The starting design is an 82-residue minibinder, two helices joined by an acidic loop, and its target is a PhoU domain-containing protein from Corynebacterium. For now, it has no reliably predicted way of sitting on that target. Nothing here has been tested at the bench: every structure and every effect on binding comes from a model.

Target: MVAMAKLARESMRHASQALADQDLEAAEGAMTESDALGDIHRRCEDRALQLLARETPVATELRQVLAYIQVGQDLMRMSSLAKSVSKIARQYHPSPTLPAEIVPLVMDMAQAADTMAERVCAMITDGTQELSLDDADDVIDTISAELTDAAKSEAWQYTNCHAVDTALISRFYERFADHCVSIARQLTFIATAER

Starting binder: HGDDDDEEIERRLRIIAKKIKAAVKALMPVMIEIDRAMDDDDGDDEDDDELERLHAIQRALIRQLYALIDEYDAEAEKLRRN

Mutations always refer to the binder, and each mutant is compared with the baseline, the best design so far.

We begin with L27Y in the first helix and Q58F in the second, neither position having known contacts. The pair yields a looser predicted binder. Adding aromatic rings leaves the placement uncertain, so there are no contacts to explain why.

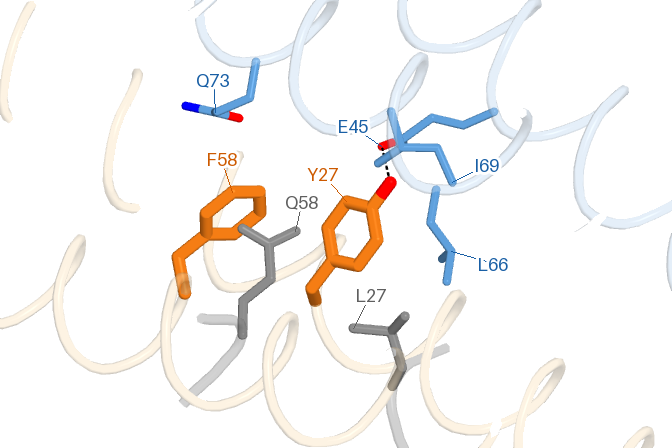
L27Y and Q58F near target E45, L66, I69 and Q73, with old side chains in gray, new ones in orange and target residues in blue. The close-ups each come from a single predicted structure, whose polar contacts are dashed; the text goes by what most predictions agree on, which may be fewer bonds.

L65K and I69V add a charge and trim a hydrophobic side chain in the second helix, again without known contacts. They seem unfavorable to modelled binding, and the binder remains unplaced.

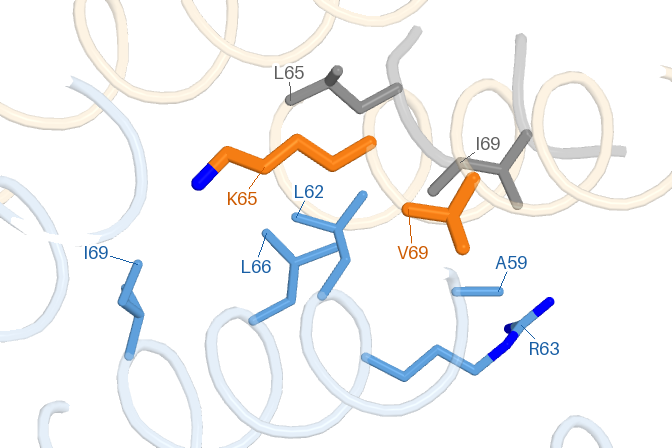
L65K and I69V near target A59, L62, R63, L66 and I69.

H55R and D73P alter the same unplaced helix. The computed result is essentially unaltered binding. R55 grazes target Q73, P73 finds no lasting partner, and the baseline stays.

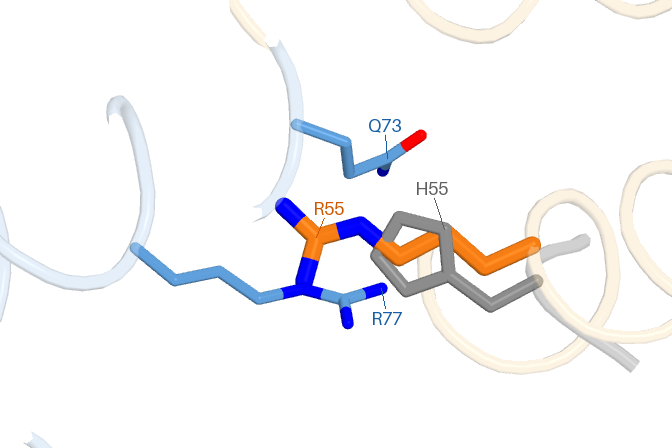
H55R with target Q73 and R77.

L27M and Q58E revisit the first pair of positions with a flexible chain and an acid. The short version: likely worse binding, with no dependable structure to interpret.

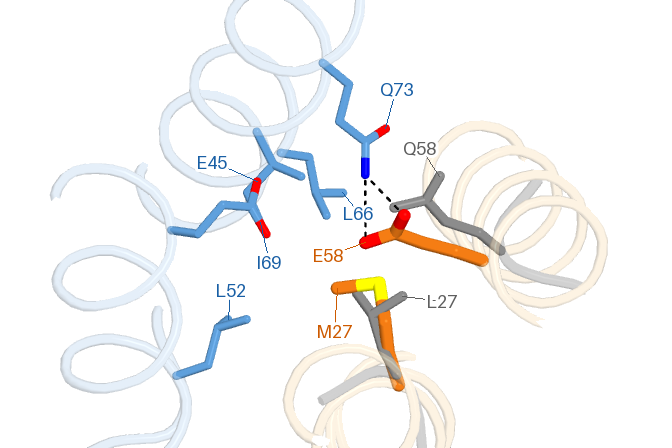
L27M and Q58E near target E45, L52, L66, I69 and Q73.

I34Q makes a first-helix position polar, while E52D shortens an acid in the second helix. Neither has defined contacts beforehand. Together they yield a tighter predicted binder and become the baseline. The binder now has a discernible placement, but Q34 only brushes target Q73 and D52 holds nothing steadily, which hardly explains the gain.

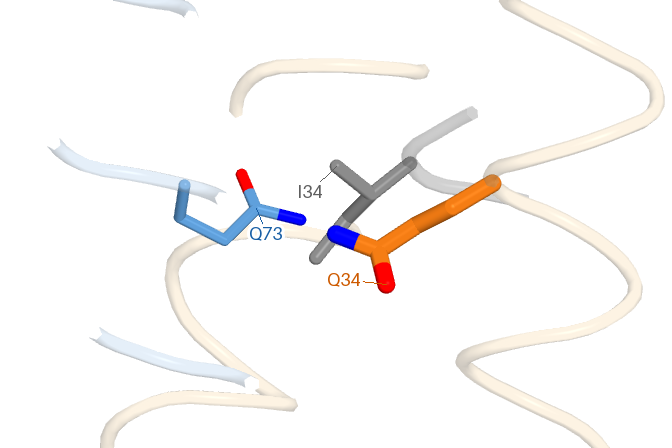
I34Q beside target Q73.

Next come K21R, M31Y and I69Y. In the first helix, K21 skims target T56 and M31 rests on target L49 and I69. The binder's own I69 lies against target A59, L62 and R63. The trio appears strongly unfavorable to predicted binding, and the placement dissolves. Tyrosines may be too bulky for these packed positions, though no single mutation can be blamed.

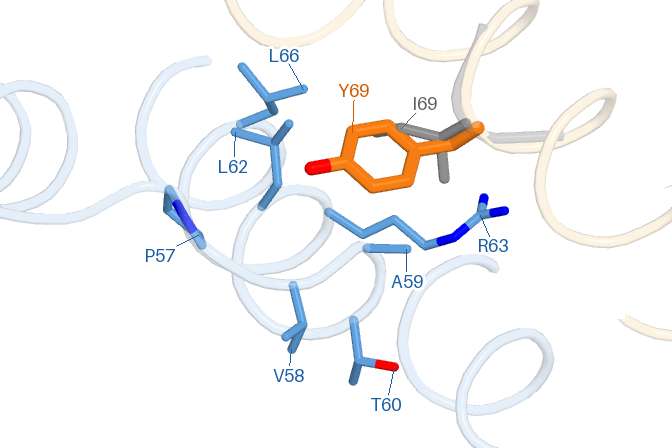
I69Y, laid onto the earlier pose, near target A59, L62, R63 and L66.

D48H replaces a second-helix acid that has no regular partner. Computed binding is much tighter, and the mutation is kept. H48 hydrogen-bonds to target R77 and S84 and nestles against S80, L81, F172 and R175. Binder Q34, D41 and D45 also engage target Q73, S80 and L168, respectively. A ring that can both pack and hydrogen-bond probably suits this mixed polar and hydrophobic patch.

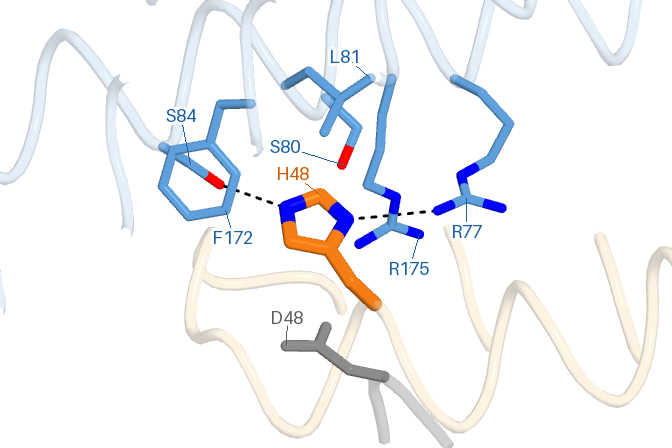
D48H among target R77, S80, L81, S84, F172 and R175, with the old binder laid onto the new pose.

M31F and D52Y put rings in place of the methionine lying on target L49 and I69 and the aspartate that now forms salt bridges with target R77 and R175. In short, binding is likely far worse. The binder loses its defined position, perhaps through crowding at 31, lost charge pairing at 52, or both.

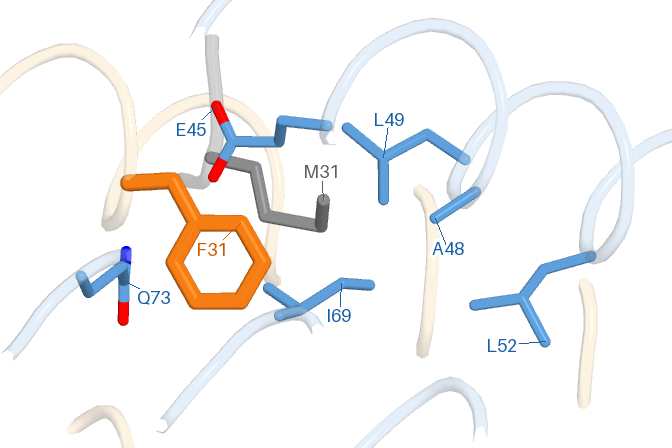
M31F near target E45, L49, L52 and I69.

H48E swaps the histidine lodged by target R77, S84 and F172 for an acid. It yields a looser predicted binder. E48 makes no lasting contact, and binder D45 leaves target L168. Despite the nearby arginines, neither acid tried here engages, suggesting that the ring matters more than an opposite charge.

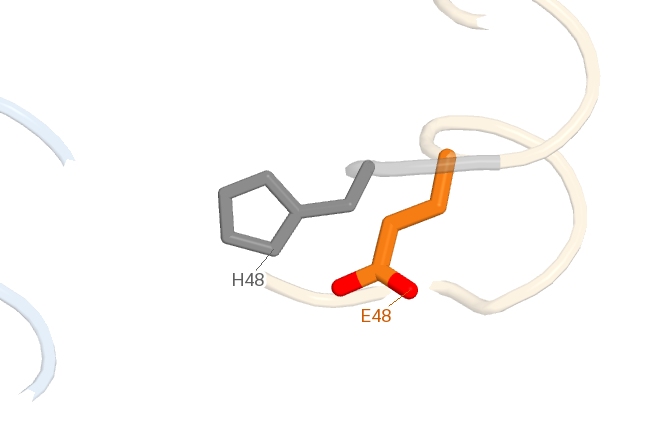
H48E, with the old binder laid onto the new pose and no target residue close enough to draw.

D35N neutralizes a first-helix acid close to target E45, and H55F replaces a histidine in faint contact with target Q73, D74 and H179. The pair seems favorable to modelled binding and joins the baseline. N35 hydrogen-bonds to E45, and F55 settles against Q73, R77 and H179. In the loop, binder D41 trades target S80 for K83 and K87. Relieved repulsion and fuller packing could both contribute.

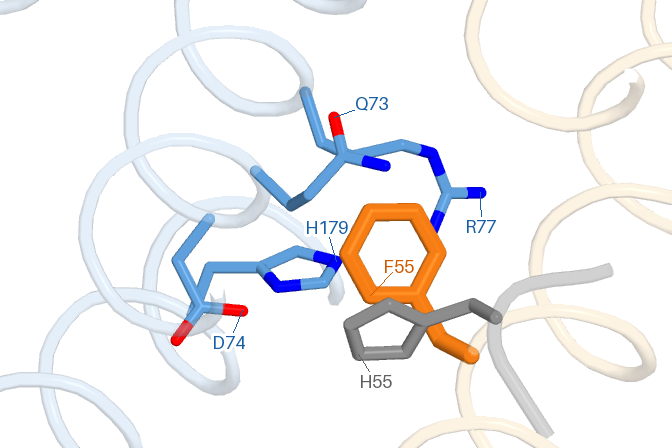
H55F with target Q73, D74, R77 and H179.

F55I and Y66W change two second-helix rings. F55 lies on target Q73, R77 and H179. Y66 rests on target R63, L66 and F189 and hydrogen-bonds to Q186 and the A67 backbone. The calculation gives weaker binding. I55 misses H179, and W66 exchanges the tyrosine's hydrogen bonds for one to Q70. The binder shifts and its N35 releases target E45, so the original rings probably fit better.

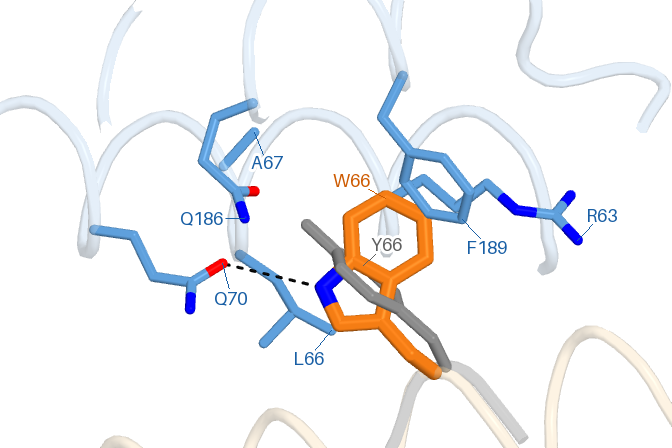
Y66W with target R63, L66, A67, Q70, Q186 and F189.

D73E lengthens a second-helix acid paired with target R63. The short version: likely no change, and the baseline stands. E73 keeps the salt bridge and also touches target A59, so either length seems to serve.

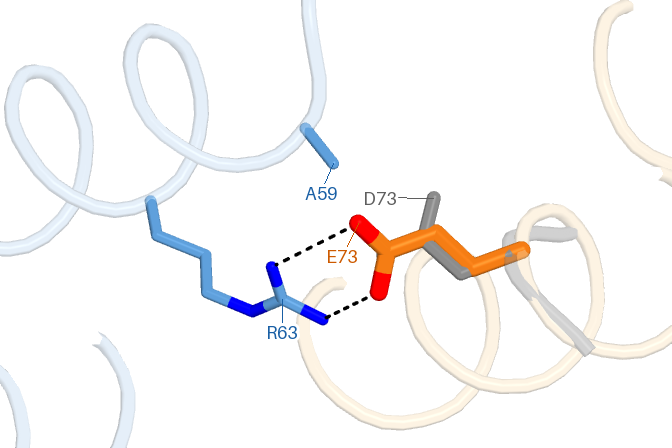
D73E with target A59 and R63.

D52E lengthens the acid bridging target R77 and R175, while Q58H replaces a glutamine resting on target Q73. They yield a much looser predicted binder. H58 adds a hydrogen bond to Q73, but E52 scarcely meets either arginine, and binder D41 loses target K83 and K87. Position 52 may need aspartate's precise reach, although this mutant doesn't isolate it.

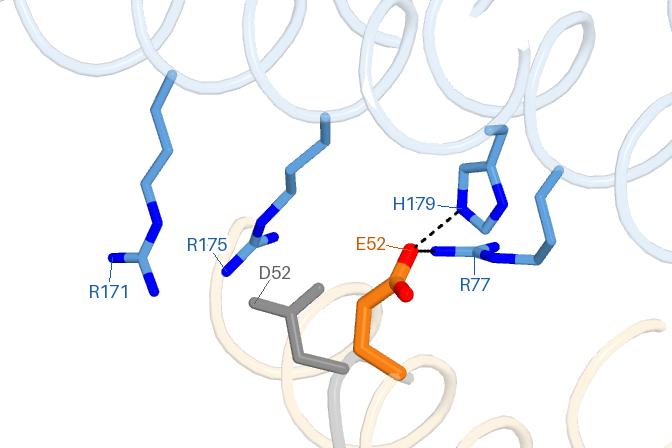
D52E near target R77, R171, R175 and H179.

G43I adds a side chain where the loop skims target S84 and K87. It appears inconsequential for predicted binding and is not kept. I43 only grazes those residues and S80, and contacts elsewhere reshuffle, suggesting that there is little here to grip.

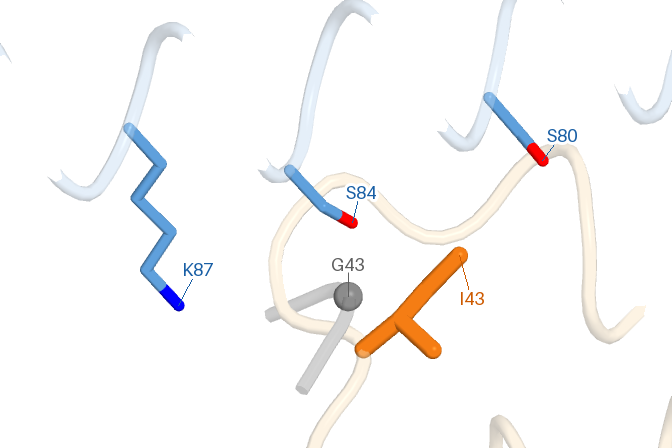
G43I near target S80, S84 and K87.

Q58M, R59Y and A60G change consecutive second-helix residues. Q58 leans on target Q73, while the other two have no steady partners. Computed binding is tighter, and all three are carried forward. M58 lies across target Q70 and Q73. Y59 packs against target Q70, D74 and S182 and hydrogen-bonds to D74, H179 and S182, while G60 stays unengaged. The tyrosine's ring and hydroxyl plausibly suit this polar patch, but the gain belongs to the set.

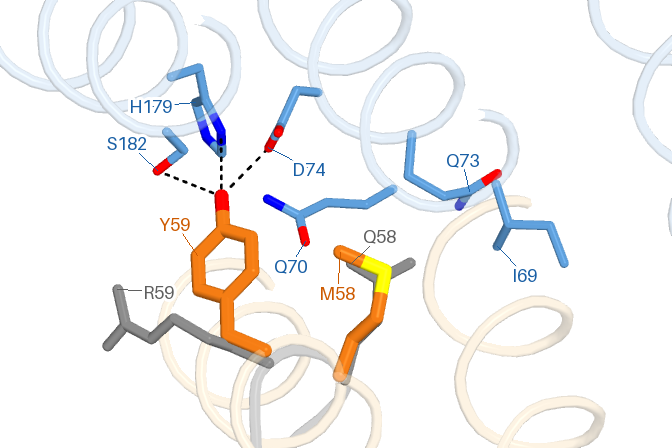
Q58M and R59Y with target Q70, Q73, D74, H179 and S182.

D45I makes an early second-helix residue, which touches target L168, hydrophobic. In brief, likely no change, so D45 stays. I45 meets target K87 and F172 instead, and binder D49 switches from target R175 to R171, apparently an even trade.

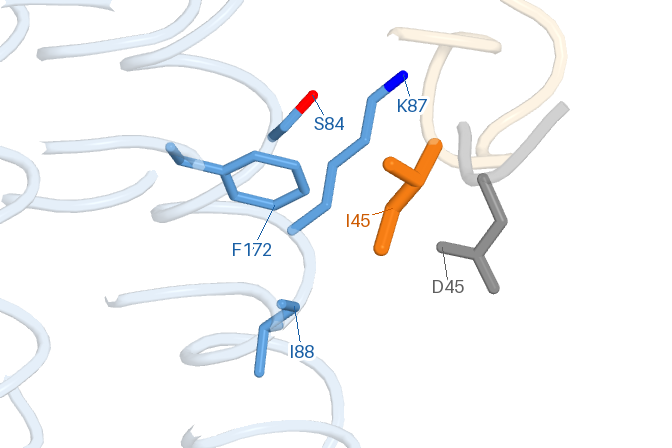
D45I near target S84, K87, I88 and F172, with the old binder laid onto the new pose.

L51E puts an acid in place of a second-helix leucine lying along target R77. It yields a far looser predicted binder. E51 forms no salt bridge, merely brushing R77 and S80. The binder moves, and its N35 loses target E45 and Q73. The leucine probably supplies nonpolar packing against the arginine that a charge cannot replace.

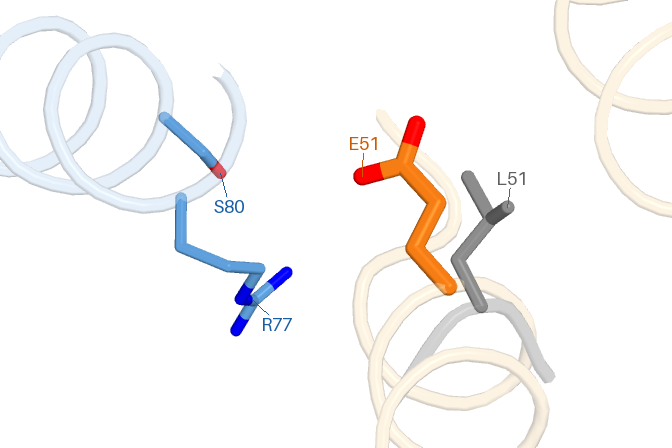
L51E near target R77 and S80, with the old binder laid onto the new pose.

D41N alters a loop residue that has a backbone hydrogen bond with target K87. It comes with Y66R, which replaces the tyrosine packed and hydrogen-bonded among target R63, L66, A67, Q186 and F189. The pair seems unfavorable to modelled binding. N41 bonds to target S80, and R66 retains only Q186 and F189. Losing the ring and placing a positive charge near R63 may both hurt.

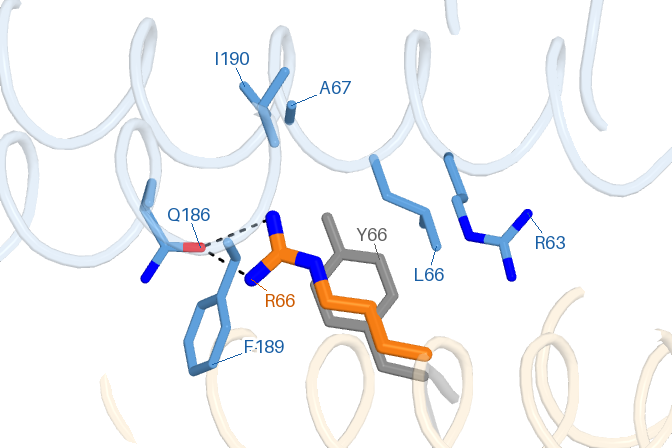
Y66R near target R63, L66, A67, Q186, F189 and I190.

The best design overall carries I34Q, D35N, D48H, E52D, H55F, Q58M, R59Y and A60G. It is predicted to bind far better than the start, with a confidently modelled interface.

Final binder: HGDDDDEEIERRLRIIAKKIKAAVKALMPVMIEQNRAMDDDDGDDEDHDELDRLFAIMYGLIRQLYALIDEYDAEAEKLRRN

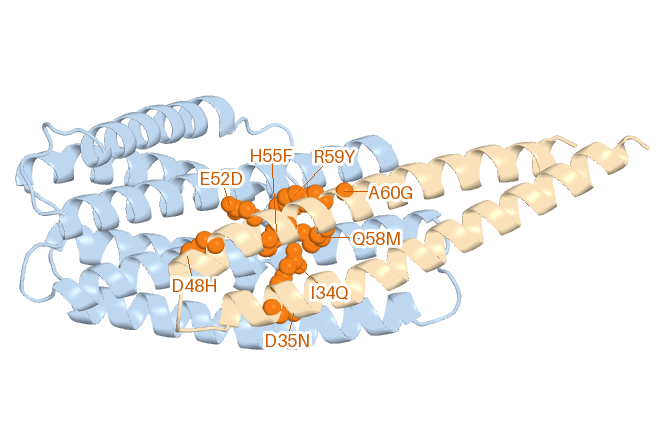
The final complex, with the target in pale blue, the binder in pale orange and the mutated side chains as orange spheres.

The predictions favor a binder whose second helix carries most of the interface. The clearest preferences, each tested alone, are histidine at 48, by target R77, S84 and F172, and leucine at 51, against R77. Evidence from combined mutations supports aspartate at 52 for target R77 and R175, phenylalanine at 55 and methionine at 58 over Q73, and tyrosine at 59 for D74, H179 and S182. Farther along, the models favor tyrosine at 66 between target R63 and F189 and isoleucine at 69 by L62, with either acid at 73 for R63. On the first helix, they favor methionine at 31 and neutral amides at 34 and 35, facing target E45 and Q73.

They argue against acids at 48 and 51, however inviting the target's arginines look. More tentatively, they discourage large rings at 31 and 69, an acid beside target E45, and replacing D52 or Y66. Added hydrophobic bulk at 43 or 45 brings no predicted benefit.